# Side-chain swaps in a nanobody against an HpcH/HpaI aldolase/citrate lyase domain-containing protein

The starting design is a 125-residue nanobody whose three binding loops, CDR1, CDR2 and CDR3, rest on helices and loops of its target, an HpcH/HpaI aldolase/citrate lyase domain-containing protein. All structures and binding effects here are computed, not measured.

Target sequence: MKDLKQLITNGEQVVGCSIRYGSNKEDIEKLLDYYDYDFICVDSQHSPTNEDYLMKICEAAYELDKPIHYRIDHRRHAYLIGNYLDHGPTIIEVPQSEDFNLVREARDNFYYRPEGVRSWGGAGRPSGKKETDQNMLGYPKWWNKTGVLMIQLESLNAINNIPIFSLEGVDCFSWGPGDLGVDRSFHPEHPFAKTNDTAIEHAVKLCEENGKKLCVRHYDRTLRNKFFDLGATVLMENREMEGKLDPDMPFY

Starting nanobody: QVQLVESGGGLVQAGGSLRLSCAASGFTYRIRAMAWFRRAPGKEREFVAAIRSSLSRTYYADSVKGRFTISRDHAKNTVSLQMNSLRPEDTAVYYCAAALEYYYKDANEDLYNYWGQGTRVTVSA

Folding the sequences together gives this model.
Amino acid sequence: MKDLKQLITNGEQVVGCSIRYGSNKEDIEKLLDYYDYDFICVDSQHSPTNEDYLMKICEAAYELDKPIHYRIDHRRHAYLIGNYLDHGPTIIEVPQSEDFNLVREARDNFYYRPEGVRSWGGAGRPSGKKETDQNMLGYPKWWNKTGVLMIQLESLNAINNIPIFSLEGVDCFSWGPGDLGVDRSFHPEHPFAKTNDTAIEHAVKLCEENGKKLCVRHYDRTLRNKFFDLGATVLMENREMEGKLDPDMPFY
Amino acid sequence: QVQLVESGGGLVQAGGSLRLSCAASGFTYRIRAMAWFRRAPGKEREFVAAIRSSLSRTYYADSVKGRFTISRDHAKNTVSLQMNSLRPEDTAVYYCAAALEYYYKDANEDLYNYWGQGTRVTVSA
């Protein structure tokens, strides 16, 4: 399995794909046989994903040599990140992380000591089975150099706070096009509210100045190169939503 | 400048072997699949073999299965084609191709956006 954190940190282009609640190993295998994706995205913010499902899907994906991205159900559950990680994802996305204390809490619960405060919960995780010993000496050291922490931005104000949110251990910021589009509509005079493209370019600039990367969630795979050209290096796609967006609504 | 540069072609006797290489450079976007195609004199270009970026999956035309092996070095962005048990009908110009998005059935030329200029392989009786 490729070291996704290293790919992201180097600014290499990576693309993930969302799956729906209820997908199984055969569904993931078919998707990966048809398309070339670097990781698989599971969402609990807007789906009924539970811990039992998350663990089962993580086991299936690691048998296929693919890491799992997990967007947690609510920003206030950042203190539970260690528990979520024990089910097997290696990428965490925290939605609507528009407060420094939430970003710090997410980082602290993501990493083992000395980088954070994540508690060792014993052996048996799907993640790391092939790369390190599943014990309290090997796994935490491997984890702290492997896990990817994403902070989702969903307002214009949060984008401007990228420098403040750029803590050690935050790997990239992600773009929430729905809520951000709504926020832009309420702030038409804002310097980068004119288009999603200008907001993305501004976010990329701030990420680069602070040693971070930008992830864009989008629903039209023909736009991949556009987002790469704007400077995003991590993309998340959704095959079930492709072509279903209202063409008169400028969501990315 | 985006380039695909093939090398390793030449003259070989039937039953012999050759190894072709293709180096990719200047790409702004990550390459998702690389392939070899060939064109024999008087014929249309045909699929030979393909390899995808994120899985070690390979695909071969029936005419070369068991004799040819495609491999890729991600660090150097190169693809190679080991051609064993060569036959006179393998005589062709061999082209390297690259795709920025992989789809099932990567034998289709239309999936490949970038092409090398080719390297000639001649197999004598």

Residues are numbered sequentially along each chain, not by an antibody scheme. The site centers on the target's acidic stretch from Leu32 to Asp38, which all three loops touch. CDR1 also reaches target Gln13 and the helix bearing Phe228, CDR2 meets target Lys66, and CDR3 meets target Arg221. Each step compares one swap with the baseline, the best design up to that point.

## Tyrosines of CDR1 and CDR3

The first step is Y29Q. Binder Tyr29 lies against target Asn225, Phe228 and Asp229 and forms a hydrogen bond with Asp229. In the computational screen, Y29Q is predicted to weaken binding, so the starting design remains the baseline. The variant cannot be placed reliably on the target. Glutamine can form hydrogen bonds, but it probably cannot replace the ring's broad contact with the helix.

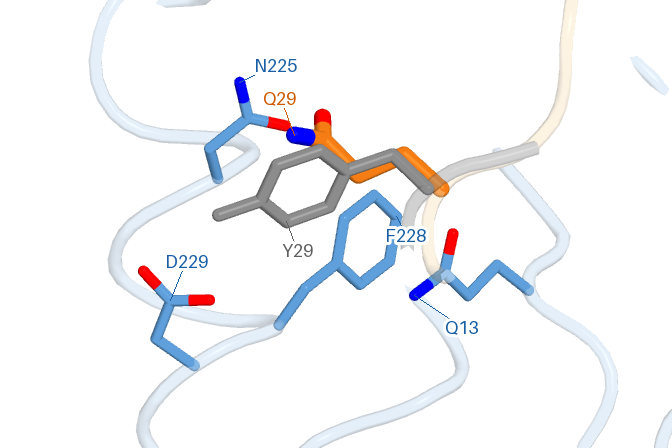
Y29Q laid onto the earlier design's pose near target Gln13, Asn225, Phe228 and Asp229, with the old side chain gray, the new one orange and target residues blue. In every panel, a dashed line is a polar contact in that particular model; the text goes by what most predictions agree on, which may be fewer bonds.

Y102V replaces a binder tyrosine that only grazes target Asp33, Tyr34, Tyr35 and Asp36. Set against the baseline, the variant is predicted to bind better, and the swap is carried forward. Val102 rests against target Asp36, as binder Arg52 now does, while binder Tyr103 loses its packing and hydrogen bond with target Arg221. A compact side chain may let the loops settle more closely around Asp36.

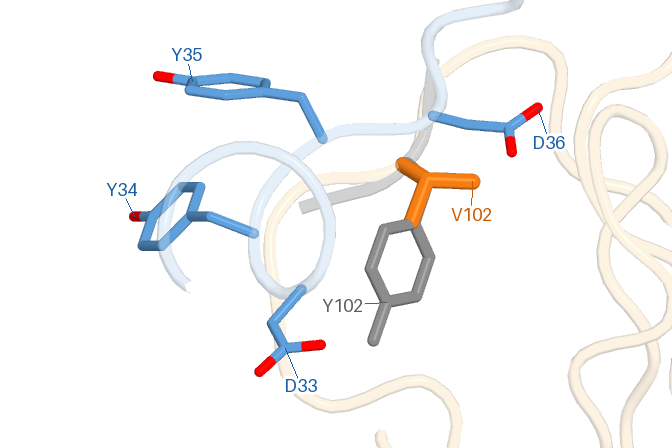
Y102V beside target Asp33, Tyr34, Tyr35 and Asp36.

## CDR2 and CDR1 around the acidic stretch

L55G removes the binder side chain that leans on target Lys66. Of the baseline and the L55G variant, neither is clearly the better predicted binder, so Leu55 stays. Gly55 makes no lasting contact, and binder Tyr104 loses its hold on target Tyr34, but the backbone of binder Ser54 gains a hydrogen bond to target Lys66. The gain and losses may roughly cancel.

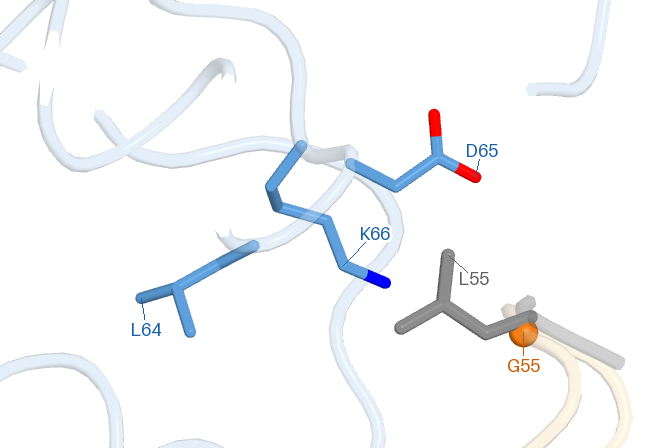
L55G beside target Leu64, Asp65 and Lys66.

R52N changes binder Arg52, which hydrogen-bonds to the backbone of target Leu32, Asp33 and Tyr35 and lies against Asp36. The variant's predicted affinity falls far below the baseline's, and no dependable pose emerges. Arginine can donate hydrogen bonds to several carbonyl oxygens at once, and asparagine is probably too short to do the same here.

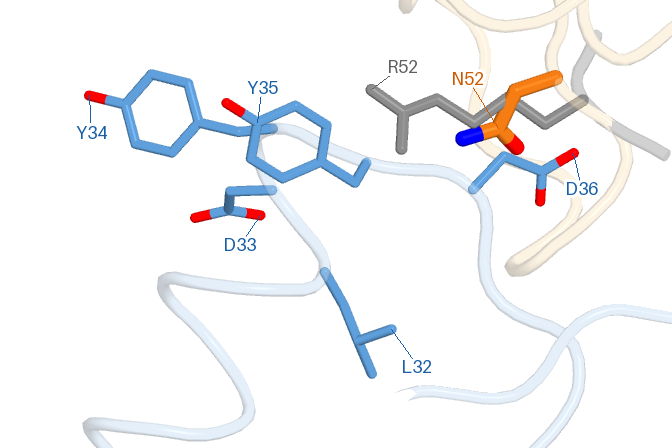
R52N beside target Leu32, Asp33, Tyr34, Tyr35 and Asp36.

R57K alters the binder arginine that forms a salt bridge with target Asp33. With R57K, the nanobody is expected to grip the target about as well as before, and the baseline keeps Arg57. Lysine preserves the salt bridge, which suggests that either positive side chain can serve.

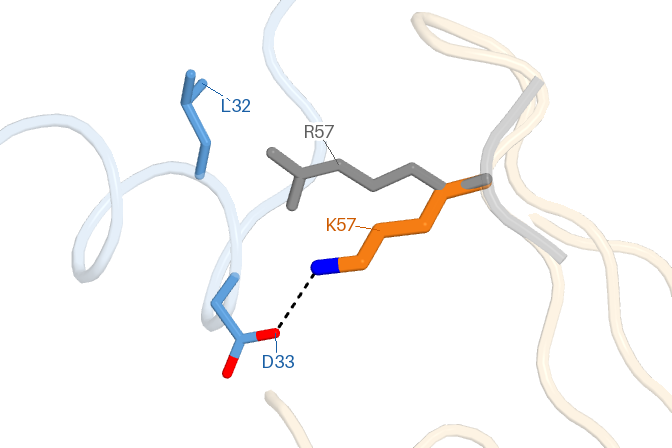
R57K beside target Leu32 and Asp33.

S53H puts a ring in place of binder Ser53, which only brushes target Asp36. The calculation predicts weaker binding, so the swap is dropped. His53 hydrogen-bonds to target Lys2, and binder Glu101 gains contact with target Arg224. Binder Arg30 trades its salt bridge with target Asp38 for one with Glu12 and stops packing against Gln13, while binder Ser54 loses contact with Asp38. The larger residue seems to cost its neighbors more than its own bonds repay.

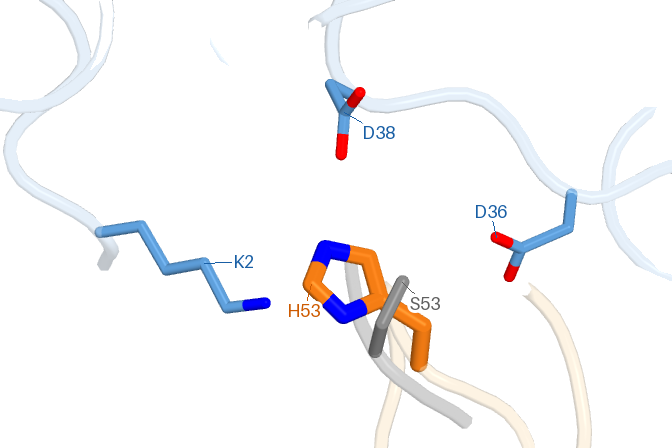
S53H beside target Lys2, Asp36 and Asp38.

S54K changes binder Ser54, which hydrogen-bonds to target Asp36 and the backbone of Tyr37 and sits against Asp38. Compared with the baseline, predicted binding is far worse, and the variant finds no convincing pose. Although a positive charge looks suited to the nearby aspartates, lysine lacks the hydroxyl and is probably too long for the space.

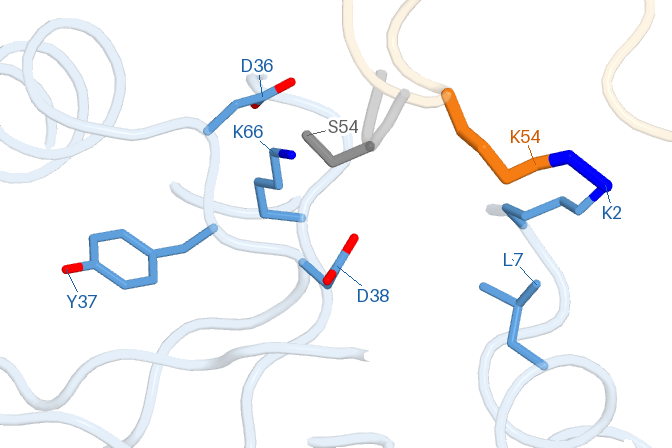
S54K among target Lys2, Leu7, Asp36, Tyr37, Asp38 and Lys66.

In CDR1, T28M replaces binder Thr28, whose backbone hydrogen-bonds to target Gln13. Of the two designs, the baseline is by far the better predicted binder. The variant's placement is uncertain, and a backbone contact does not explain so large a loss. Threonine may help shape the loop.

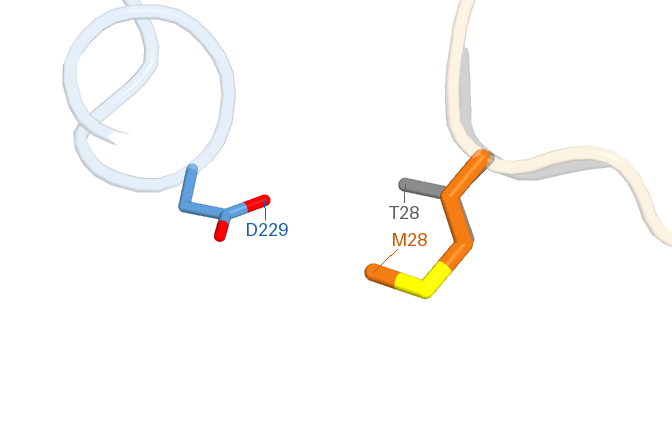
T28M laid onto the earlier design's pose near target Asp229.

S54T returns to the binder serine that meets target Asp36, Tyr37 and Asp38, and adds a methyl group. Modelled affinity decreases relative to the baseline, so serine stays. Thr54 keeps the hydrogen bond to Asp36 and touches both aspartates, but loses the bond to the Tyr37 backbone. The methyl probably keeps the hydroxyl from reaching both partners.

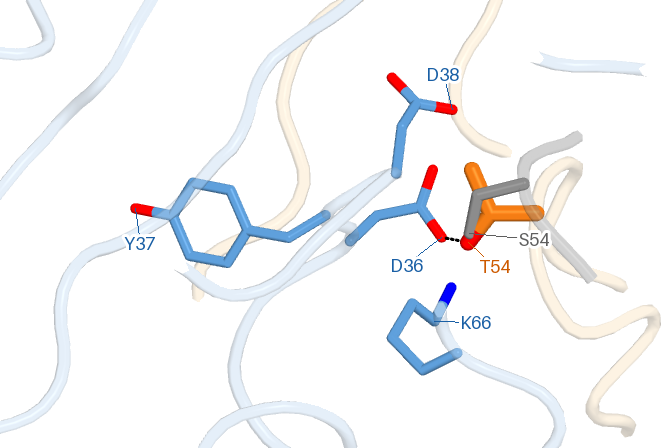
S54T beside target Asp36, Tyr37, Asp38 and Lys66.

S54M exchanges the same serine, with its bonds to target Asp36 and Tyr37, for a long, uncharged side chain. With S54M, the nanobody is predicted to grip far less well, and it has no reliable pose. Since methionine and lysine both fare badly, charge alone is an unlikely cause. Together with the milder loss for threonine, this points to a need for small size and a hydroxyl.

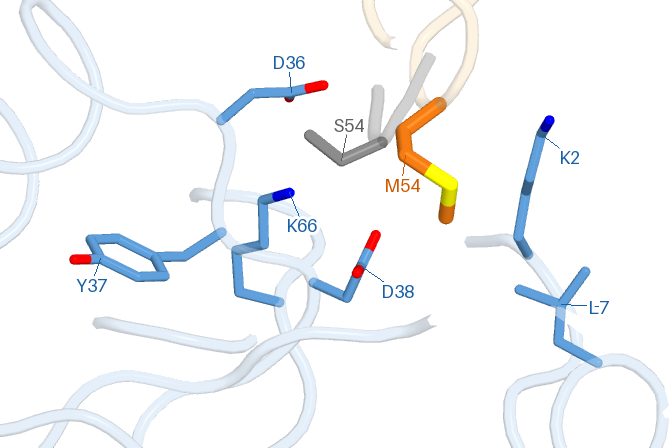
S54M among target Lys2, Leu7, Asp36, Tyr37, Asp38 and Lys66.

## CDR3 at target Tyr34 and Arg221

Y104G removes the side chain of binder Tyr104, a residue that rests on target Tyr34 and shares a backbone-to-backbone hydrogen bond with it. The screen predicts much stronger binding, and Y102V+Y104G becomes the baseline. Gly104 keeps the backbone bond, gives up the packing and adds nothing new, so the contacts do not account for the gain. Glycine may relieve crowding or permit a backbone conformation that is strained with tyrosine.

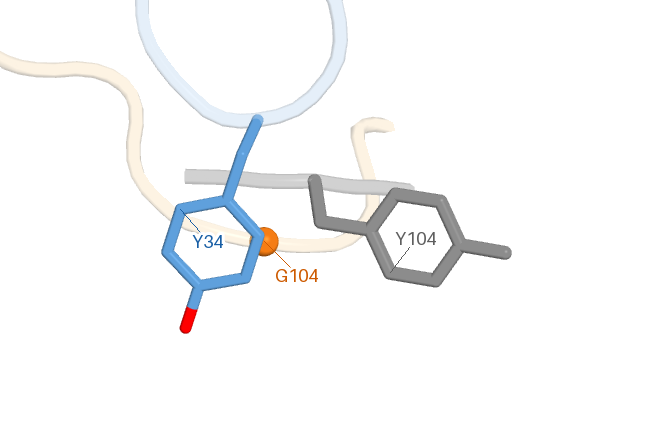
Y104G beside target Tyr34.

E101H changes binder Glu101, which lies against target Arg221 and forms a salt bridge with it. Against the new baseline, the variant is computed to bind worse, and Glu101 stays. His101 touches target Arg224 instead. Histidine is mostly neutral, so the lost charge pair is the likely cost.

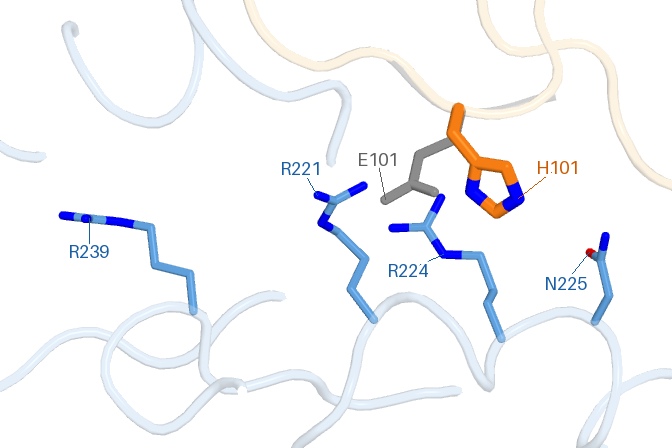
E101H near target Arg221, Arg224, Asn225 and Arg239.

## CDR1 between target Gln13 and Phe228

R30Y replaces binder Arg30, which packs against target Gln13, hydrogen-bonds with it through both backbone and side chain, and forms a salt bridge with target Asp38. Between baseline and variant, the prediction favors the baseline by a wide margin. Tyr30 retains only its backbone bond to Gln13. A neutral, rigid ring apparently cannot link Gln13 and Asp38 as arginine does.

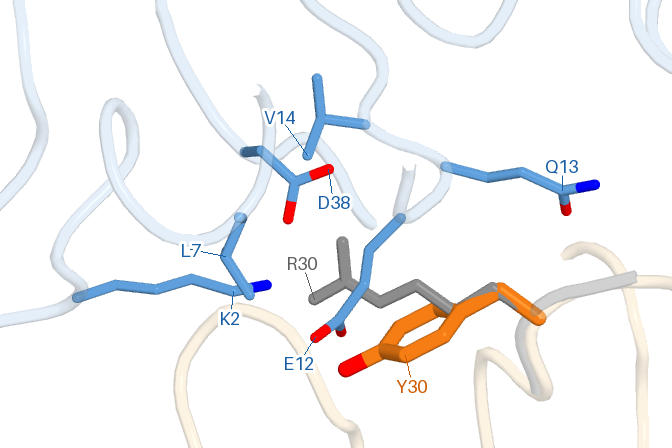
R30Y among target Lys2, Leu7, Glu12, Gln13, Val14 and Asp38.

Y29V shortens binder Tyr29, which spans target Asn225, Phe228 and Asp229 and hydrogen-bonds to the aspartate. The variant's computed affinity drops far below the baseline's, and Tyr29 stays. Val29 touches only Phe228. As neither polar glutamine nor nonpolar valine matches it, tyrosine probably owes its value to combining reach, a flat surface and a hydroxyl.

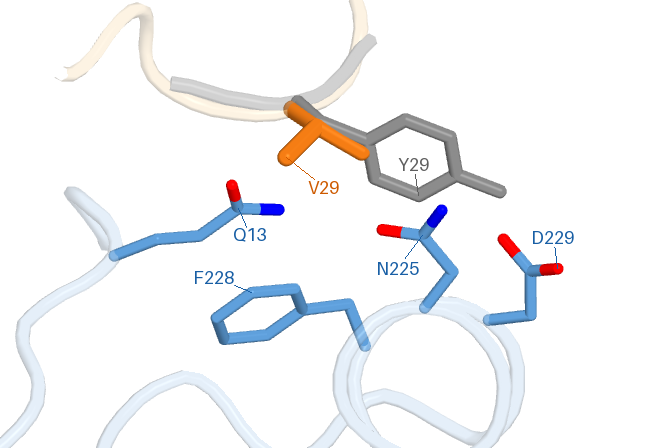
Y29V near target Gln13, Asn225, Phe228 and Asp229.

## The whole interface

The best design of the series is Y102V+Y104G. It is predicted to bind far better than the starting design, with moderate confidence in the modelled interface.

Final nanobody: QVQLVESGGGLVQAGGSLRLSCAASGFTYRIRAMAWFRRAPGKEREFVAAIRSSLSRTYYADSVKGRFTISRDHAKNTVSLQMNSLRPEDTAVYYCAAALEVYGKDANEDLYNYWGQGTRVTVSA

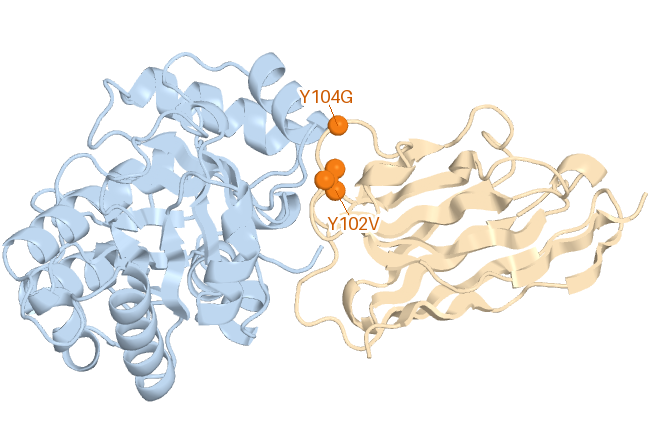
The final complex, with the target pale blue, the binder pale orange and the changes Y102V+Y104G as orange spheres.

The predictions favor a binder that meets the target's acidic stretch with positive charges and well-placed hydrogen-bond donors. Binder Arg52 holds the target backbone, Arg30 links target Gln13 to Asp38, and Ser54 fits a small hydroxyl beside target Asp36 and Tyr37. Binder Arg32 pairs with target Asp36 and Asp38, though no swap tests it. Along the target's helical surface, the predictions favor binder Tyr29 against Phe228 and Asp229, and the negative charge of binder Glu101 opposite Arg221.

In CDR3, they prefer compact Val102 and flexible Gly104 to tyrosines. Binder positions 55 and 57 appear more tolerant, accepting glycine and lysine respectively. The modelled results argue against enlarging binder Thr28, Ser53 or Ser54, removing the ring of Tyr29, or giving up the charged side chains of Arg30, Arg52 and Glu101.